Designing a minibinder against ZnuA

An isoleucine lies at the heart of the site considered here, among small and nonpolar side chains on neighbouring helices, with charged residues around the rim. The target is ZnuA, the binding protein of a high-affinity zinc uptake system, from an uncultured Oscillibacter species. The binder is a helical protein of 63 residues. All structures and changes in binding described here are computed, not measured.

Target sequence: MELDKKFRDFFETVDNKTMVFGDRFPLRYFADEYGLDCYAAFPGCSTQTEPSAATIAFLTRKVEQEKLGTVYYIEFSNHLVADSIAEATGAQTALFHSCHNVSQADMDAGATYLTLMEGNLETLKATMK

Starting binder sequence: MSDKELIKEYVEKVFDAAKNKKASEEELERKISKMKELLSSIISEEDLDNLIDKQRKEYRKSR

Backbone model:
Amino acid sequence: MELDKKFRDFFETVDNKTMVFGDRFPLRYFADEYGLDCYAAFPGCSTQTEPSAATIAFLTRKVEQEKLGTVYYIEFSNHLVADSIAEATGAQTALFHSCHNVSQADMDAGATYLTLMEGNLETLKATMK
Amino acid sequence: MSDKELIKEYVEKVFDAAKNKKASEEELERKISKMKELLSSIISEEDLDNLIDKQRKEYRKSR
């Protein structure tokens, strides 16, 4: 409830809820809940590590067309695709944590998920217009 | 569009962005190295080298 209200309040201030990921998109239900229009280099269940020419062109065009300032990557990414799209568009890159890679020691804390998602909110506040 | 045509568009955009930032020769060569890493599995090395060489010439004229 408190975290949901923070995200809803923030997204009400944003005119363009489009995100481009130079990785797999981590959180389909999150995007659906808040009405985000998310585009990714790979489907969430994909084992692919190399994007197609069509994907590179499409994501680069999407960033330009939507005038996005940021291309996102997830934890443990090599950033290659995100960095490459950012270089072609003048955008920057930023981490958006998938919340899938949490240590066992941290699992007892709903706070660890909460902390990661609060960090994602701060990232969005800094990068989303 | 063919893969080659799509990649040509991408390469042109990278060089345009470098021109707008007035990237140094050293910065430009780092961007080229990254492009080769990204694109080596998508088009042939010969085709990529030709696209890049054309853009290098245009970049040098614009400086």

That isoleucine is target I56. It shares a helix with A53, A54, A57, T60, R61 and E64, just after a loop carrying E50 and P51. The other side of the site runs from L80 through S84, E87 and A88 to G90. The binder faces this surface with helices 1 and 2. Each step makes one or more replacements in the parent, the best design so far, and is judged against it.

Step 1 is L39F, in binder helix 2, where the leucine only grazes target I56. The model suggests that L39F leaves affinity for the target lower than before. The phenylalanine makes no better contact with I56, and binder K34 loses its packing against target L80, D83 and E87. In this parent the ring may shift the helix without gaining anything in return. The starting design stays the parent.

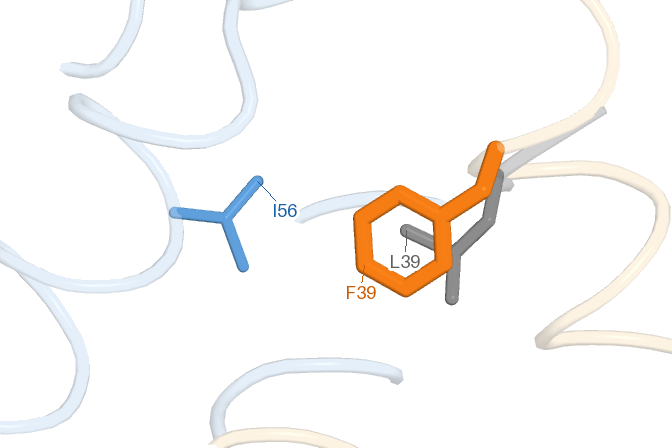
Binder L39F beside target I56, with the old side chain in gray, the new one in orange and target residues in blue. The close-ups each come from a single predicted structure, whose polar contacts are dashed; the text goes by what most predictions agree on, which may be fewer bonds.

Step 2 is D3L+L38F. Binder D3, early in helix 1, rests against target A53, while L38 in helix 2 sits among target P51, I56, L80, V81 and S84. The interaction made by this variant is predicted to lose a great deal of strength against the parent. No reliable bound structure emerges. An aromatic ring may be too bulky for the hollow that leucine fills, although D3L could also contribute. Both replacements are dropped.

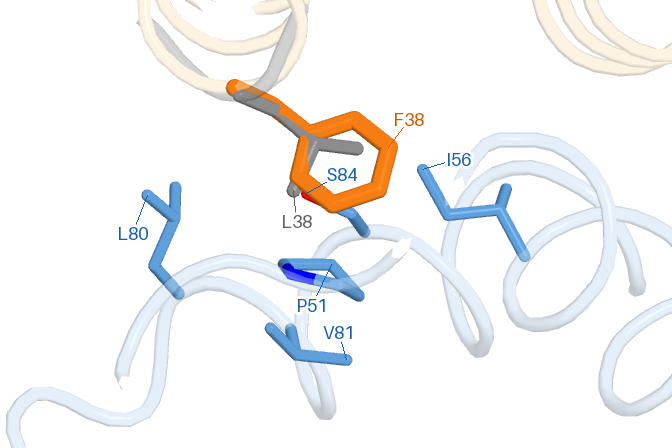
L38F laid onto the parent's pose, with target P51, I56, L80, V81 and S84.

Step 3 is M1W+I7F+K13H. The binder's terminal M1 brushes target R61. In helix 1, I7 touches target A53, and K13 lies along target T60 and E64, forming a salt bridge with the latter. The binder bearing these replacements is expected to engage the target far less tightly than the parent does. The model cannot place it with confidence. Histidine is shorter than lysine and mostly uncharged, so it probably gives up the salt bridge, but the two new aromatic residues may share the blame. None is kept.

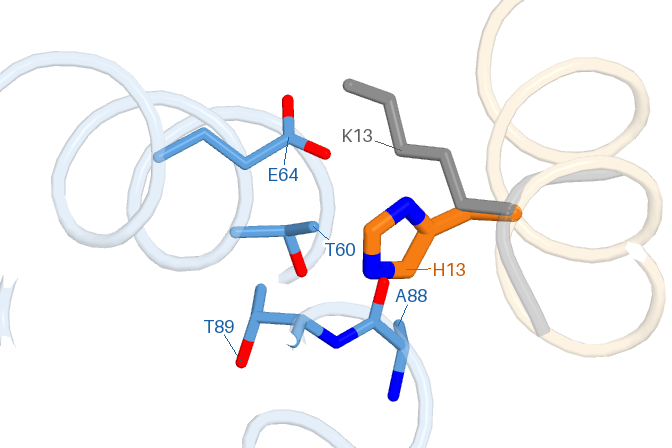
K13H laid onto the parent's pose, near target T60, E64, A88 and T89.

Step 4 is L6A+K34H. Binder L6 in helix 1 covers three target alanines, A53, A54 and A57. K34 in helix 2 touches target L80, D83 and E87 and forms a salt bridge with D83. Predicted affinity following L6A+K34H, with the parent as reference, decreases sharply. A6 reaches only A53, while H34 touches only E87, to which it hydrogen bonds. Binder A17 gains contact with target A88, but L38 loses target P51 and I42 loses target A53. Trimming the leucine plausibly loosens that end of the interface, though this step cannot separate the two replacements. The parent is unchanged.

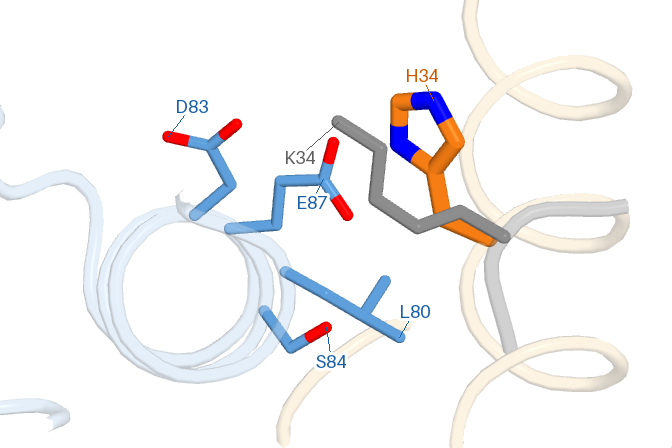
K34H with target L80, D83, S84 and E87.

Step 5 is E37S+I42F, both in binder helix 2, where E37 leans on target L80 and I42 on target A53. The predicted binding outlook is strongly negative. There is no dependable pose to inspect. Serine is probably too short to reach L80 and favors a helix less than glutamate does, while phenylalanine may crowd the close approach to A53. The pair is discarded.

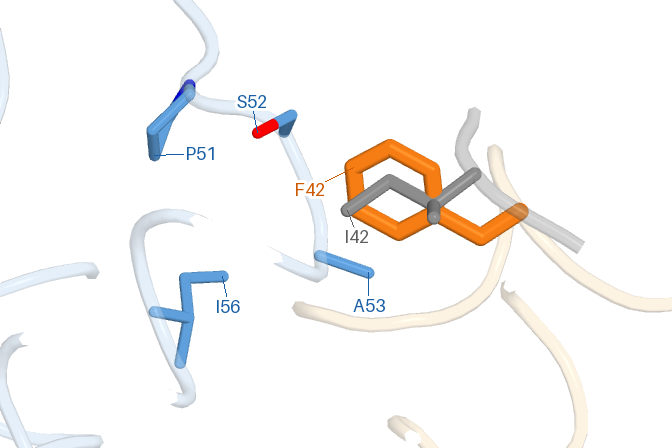
I42F with target P51, S52, A53 and I56.

Step 6 is K13R+K31Q. Binder K13 has its contacts with target T60 and E64, and K31 in helix 2 only skims target E87. The modelled effect on the binder's hold is a loosening. R13 keeps the salt bridge to E64 but loses the lysine's packing and brings its positive charge near target R61. Q31 settles against E87. The lost packing and nearby like charge may outweigh that contact, and glutamine also removes a charge complementary to E87. Both lysines stay.

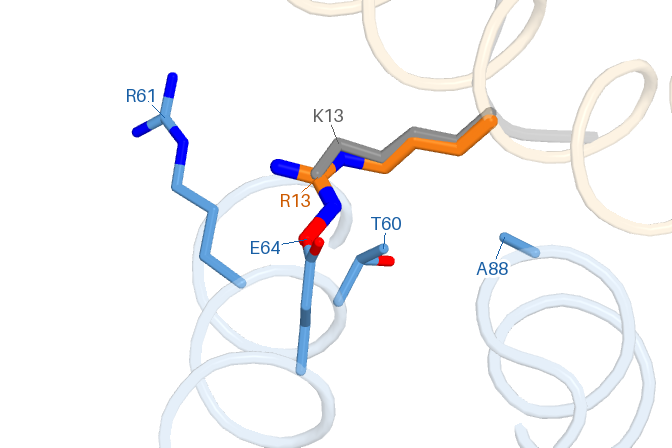
K13R with target T60, R61, E64 and A88.

Step 7 is Y10F+Q55N. Binder Y10, in the middle of helix 1, contacts target I56, S84 and A88 and hydrogen bonds to the backbone of S84. Q55 in helix 3 has no lasting contact with the target. The model suggests that Y10F+Q55N leaves affinity higher than before. F10 gives up the hydrogen bond but adds target T60 and I85 to its neighbours, while N55 remains out of contact. Binder K31 now forms a salt bridge with target E87 and S41 nestles against target E50, though K34 no longer packs against E87, nor L38 against L80. Without its hydroxyl, the ring may seat better in this largely nonpolar pocket. Y10F is thus the likelier cause, but it is not tested alone. Both replacements enter the new parent.

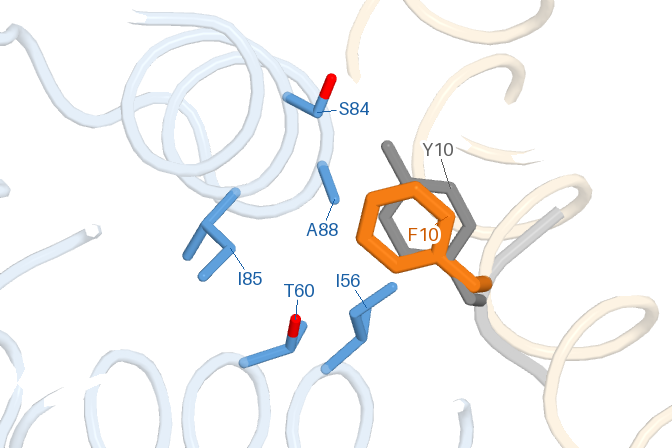
Y10F among target I56, T60, S84, I85 and A88.

Step 8 is D53E, at a position in binder helix 3 with no persistent target contact. The interaction made by this variant is predicted to keep about the strength of the parent. E53 also stays clear of the target, and binder S41 loses its packing against target E50. A swap that preserves charge away from the interface would be expected to matter little. It is not carried forward.

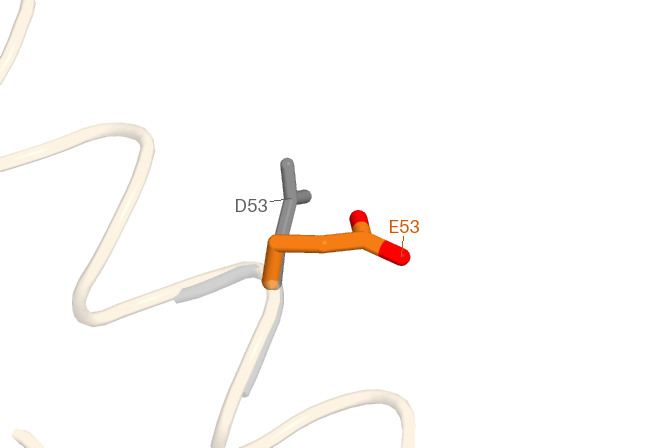
Binder D53E, with no target residue close enough to be drawn.

Step 9 is I7V+L38H. Binder I7 touches target A53, and L38 now contacts target P51, I56 and V81. The binder bearing I7V+L38H is predicted to engage the target much less tightly than the parent does. Its position on the target becomes uncertain. Histidine would put a polar ring among nonpolar side chains, and valine shortens the reach toward A53. Together with step 2, this hints that the hollow suits leucine better than a ring, though neither step isolates position 38. The parent stands.

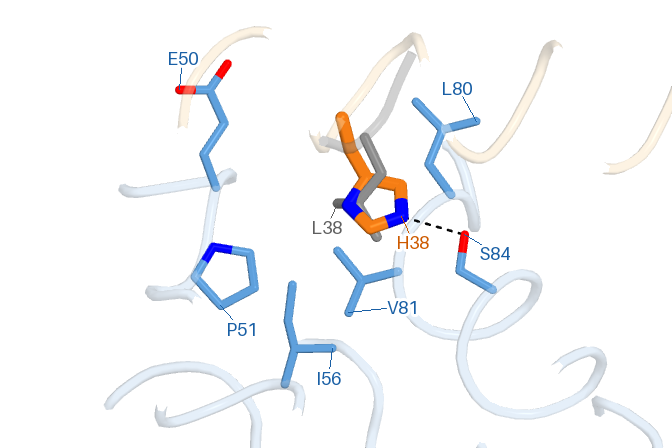
L38H with target E50, P51, I56, L80, V81 and S84.

Step 10 is A17V+L39F+Y59W. Binder A17, late in helix 1, lightly touches target E87, A88 and G90. L39 grazes target I56, and Y59 in helix 3 makes no steady contact. Computed affinity following these replacements increases relative to the parent. V17 fits against target A88 and T89, F39 now makes real contact with I56, and W59 stays off the target. Binder K21 gains a hydrogen bond to the backbone of target G90, and K34 a salt bridge with target E87. On the debit side, binder F10 and K13 lose target T60, K13 comes near the like charge of target R61, and L38 loses target P51. The added nonpolar packing probably helps, but no single replacement can take the credit. L39F is unfavorable alone in step 1, so it may depend on its new surroundings or be carried by the others. All three pass into the parent.

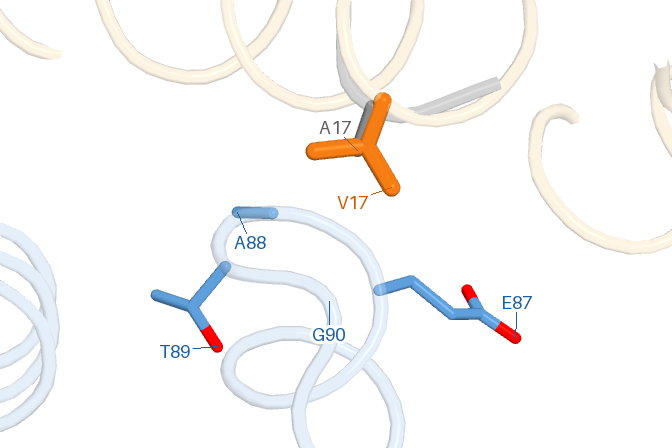
A17V with target E87, A88, T89 and G90.

Step 11 is K34H alone. In this parent, binder K34 touches target L80 and D83 and forms salt bridges with D83 and E87. The predicted binding outlook is positive. H34 lies against L80 and E87 and hydrogen bonds to E87. The lysine's salt bridges are gone, as is the one from binder K31 to E87. Exposed salt bridges often contribute little, and a compact ring that both packs and hydrogen bonds may suit this rim better. The result points toward L6A as the problem in step 4, although the parents differ. K34H is carried forward.

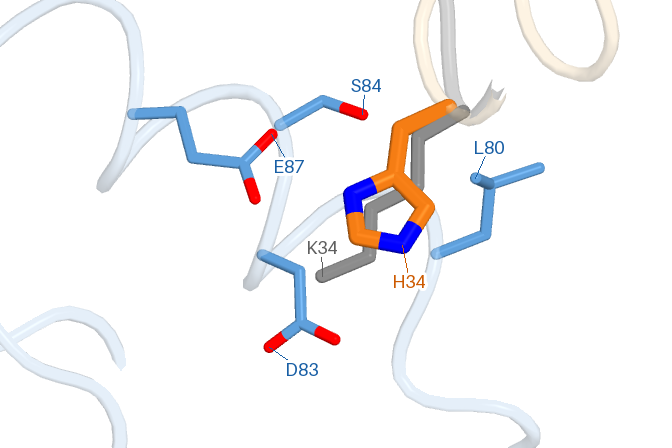
K34H beside target L80, D83, S84 and E87.

Step 12 is M1S+I7K+V17I. Binder M1 brushes target R61, I7 touches target A53, and V17 contacts target A88 and T89. The computed effect is a much looser hold on the target. The prediction settles on no trustworthy complex. Lysine puts a charge at a nonpolar contact, which seems the more drastic change, though isoleucine may also overfill the space by A88. None of the three is retained.

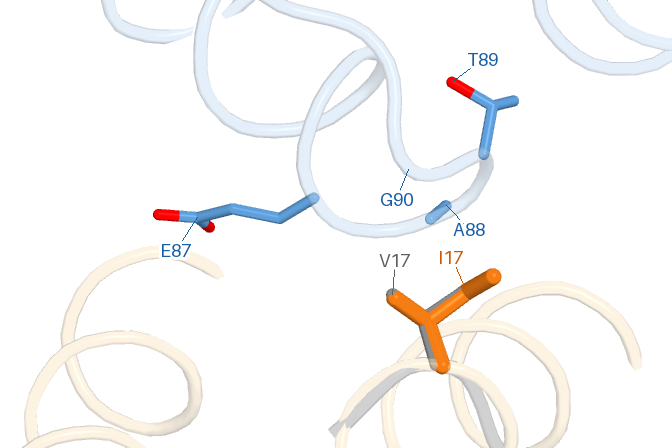
V17I with target E87, A88, T89 and G90.

Step 13 is F10Y+E37K+L38E. Binder F10 sits among target I56, S84, I85 and A88, E37 leans on target L80, and L38 contacts target I56, L80 and V81. The model suggests that these replacements leave affinity far lower than before. No convincing binding mode is found. Tyrosine at position 10 is compatible with the starting complex, so suspicion falls more on helix 2. There L38E would bury a negative charge in a nonpolar hollow, next to the charge reversal at 37. The parent is kept.

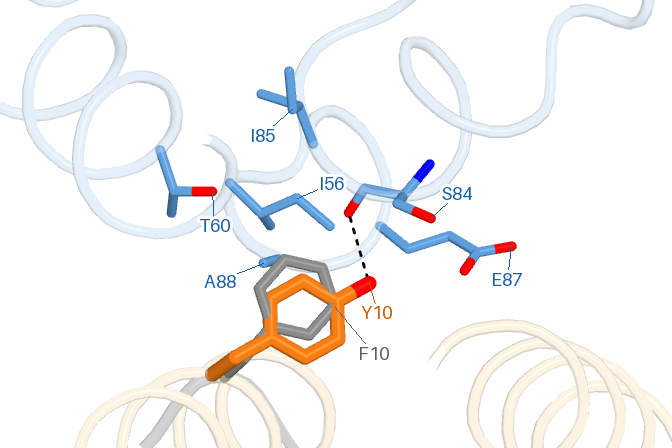
F10Y with target I56, T60, S84, I85, E87 and A88.

Step 14 is K13Y+H34I+S41N. Binder K13 now touches target E64 and A88 and retains its salt bridge to E64. H34 contacts target L80 and hydrogen bonds to target E87, and S41 in helix 2 only just reaches target E50. The interaction made by this variant is predicted to lose much of the parent's strength. The model offers no firm placement. Tyrosine cannot form the salt bridge and isoleucine cannot form the hydrogen bond, so losing both polar anchors is a plausible cause. The variant is set aside.

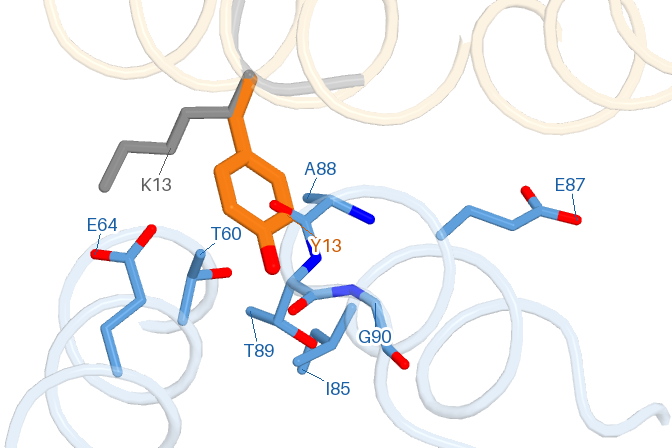
K13Y laid onto the parent's pose, near target T60, E64, A88 and T89.

Step 15 is V14E+V17R+I42Q. In binder helix 1, V14 touches target A88 and V17 touches A88 and T89. In helix 2, I42 touches target A53. The binder bearing these replacements is expected to engage the target far less tightly than the parent does. Its bound position is unresolved. Three nonpolar contacts become charged or polar, and the methyl groups of A53 and A88 probably offer nothing to repay the cost of shedding water. All three are rejected.

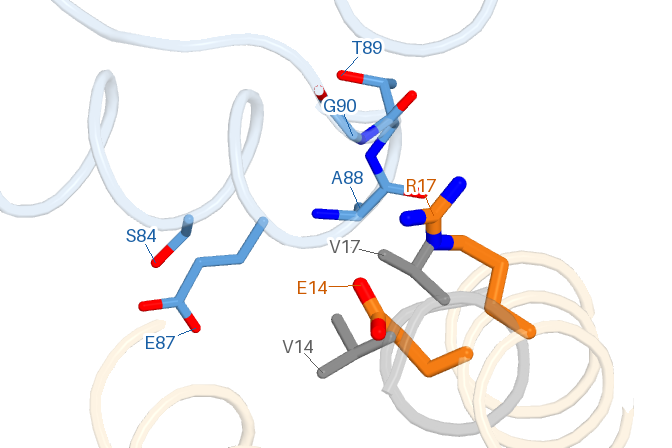
V17R and V14E with target S84, E87, A88, T89 and G90.

Step 16 is F10W+K21H. Binder F10 occupies the pocket formed by target I56, S84, I85 and A88, and K21, toward the end of helix 1, hydrogen bonds to the backbone of target G90. Predicted affinity following F10W+K21H decreases steeply against the parent. W10 touches and hydrogen bonds to target T60 but loses I85. H21 meets G90 without the hydrogen bond, and binder K13 loses contact with A88. The larger ring may sit less deeply in the pocket, and the lost backbone bond may add to the cost. Neither replacement is adopted.

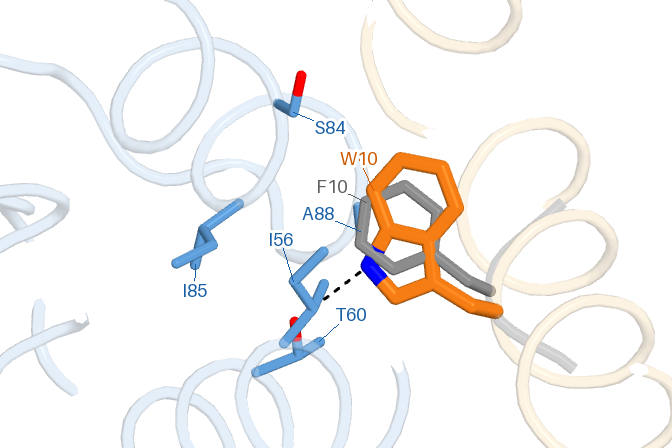
F10W among target I56, T60, S84, I85 and A88.

Step 17 is E9D, in binder helix 1, where the glutamate forms a salt bridge with target R61. The predicted binding outlook is about neutral. The shorter D9 keeps no regular contact with the target, while binder K13 regains target T60. The salt bridge may be worth little, or the recovered contact may offset its loss. The parent keeps E9.

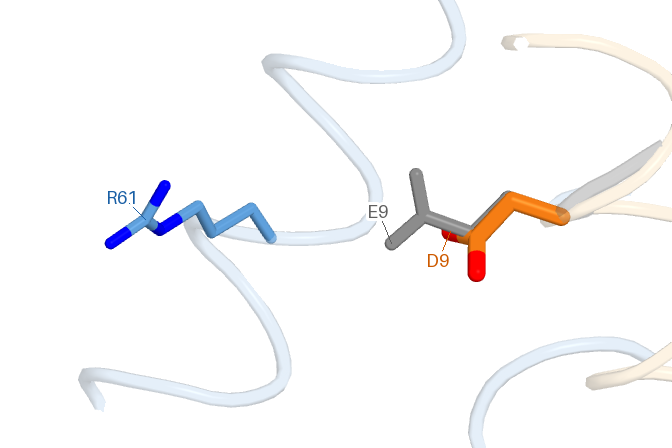
E9D beside target R61.

The best design overall is the parent established in step 11, carrying Y10F+A17V+K34H+L39F+Q55N+Y59W. It is predicted to bind far better than the starting design, and its interface is modelled with confidence.

Final binder sequence: MSDKELIKEFVEKVFDVAKNKKASEEELERKISHMKELFSSIISEEDLDNLIDKNRKEWRKSR

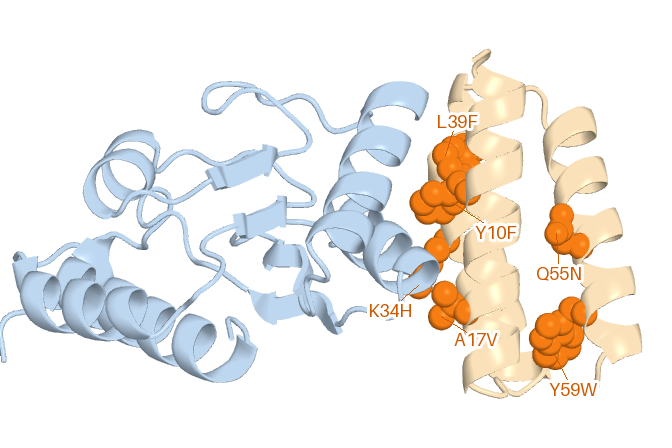
The whole final complex, with the target in pale blue, the binder in pale orange and the side chains that differ from the start as orange spheres.

The predictions favor a closely fitted nonpolar core around target I56. At binder position 10 they favor phenylalanine, reaching target I85 and A88, and at 38 leucine, against target L80 and V81. Binder L6, I7 and I42 cover target A53, while V14 and V17 cover target A88, and aliphatic side chains appear to suit both patches. Phenylalanine at 39 can add contact with I56, but its value seems to depend on context.

At the rim, the predictions favor lysine at binder position 13 for target E64, lysine at 21 for the backbone of target G90, and histidine at 34 for target L80 and E87. Only the histidine is supported by a single replacement. The salt bridge from binder E9 to target R61 looks dispensable, and helix 3 makes no steady contact at the positions tried. The changes to avoid, inferred mostly from combined replacements, are charged or polar side chains at the nonpolar contacts, larger rings at 7, 10, 38 or 42, shortening L6, and giving up the lysine at 13.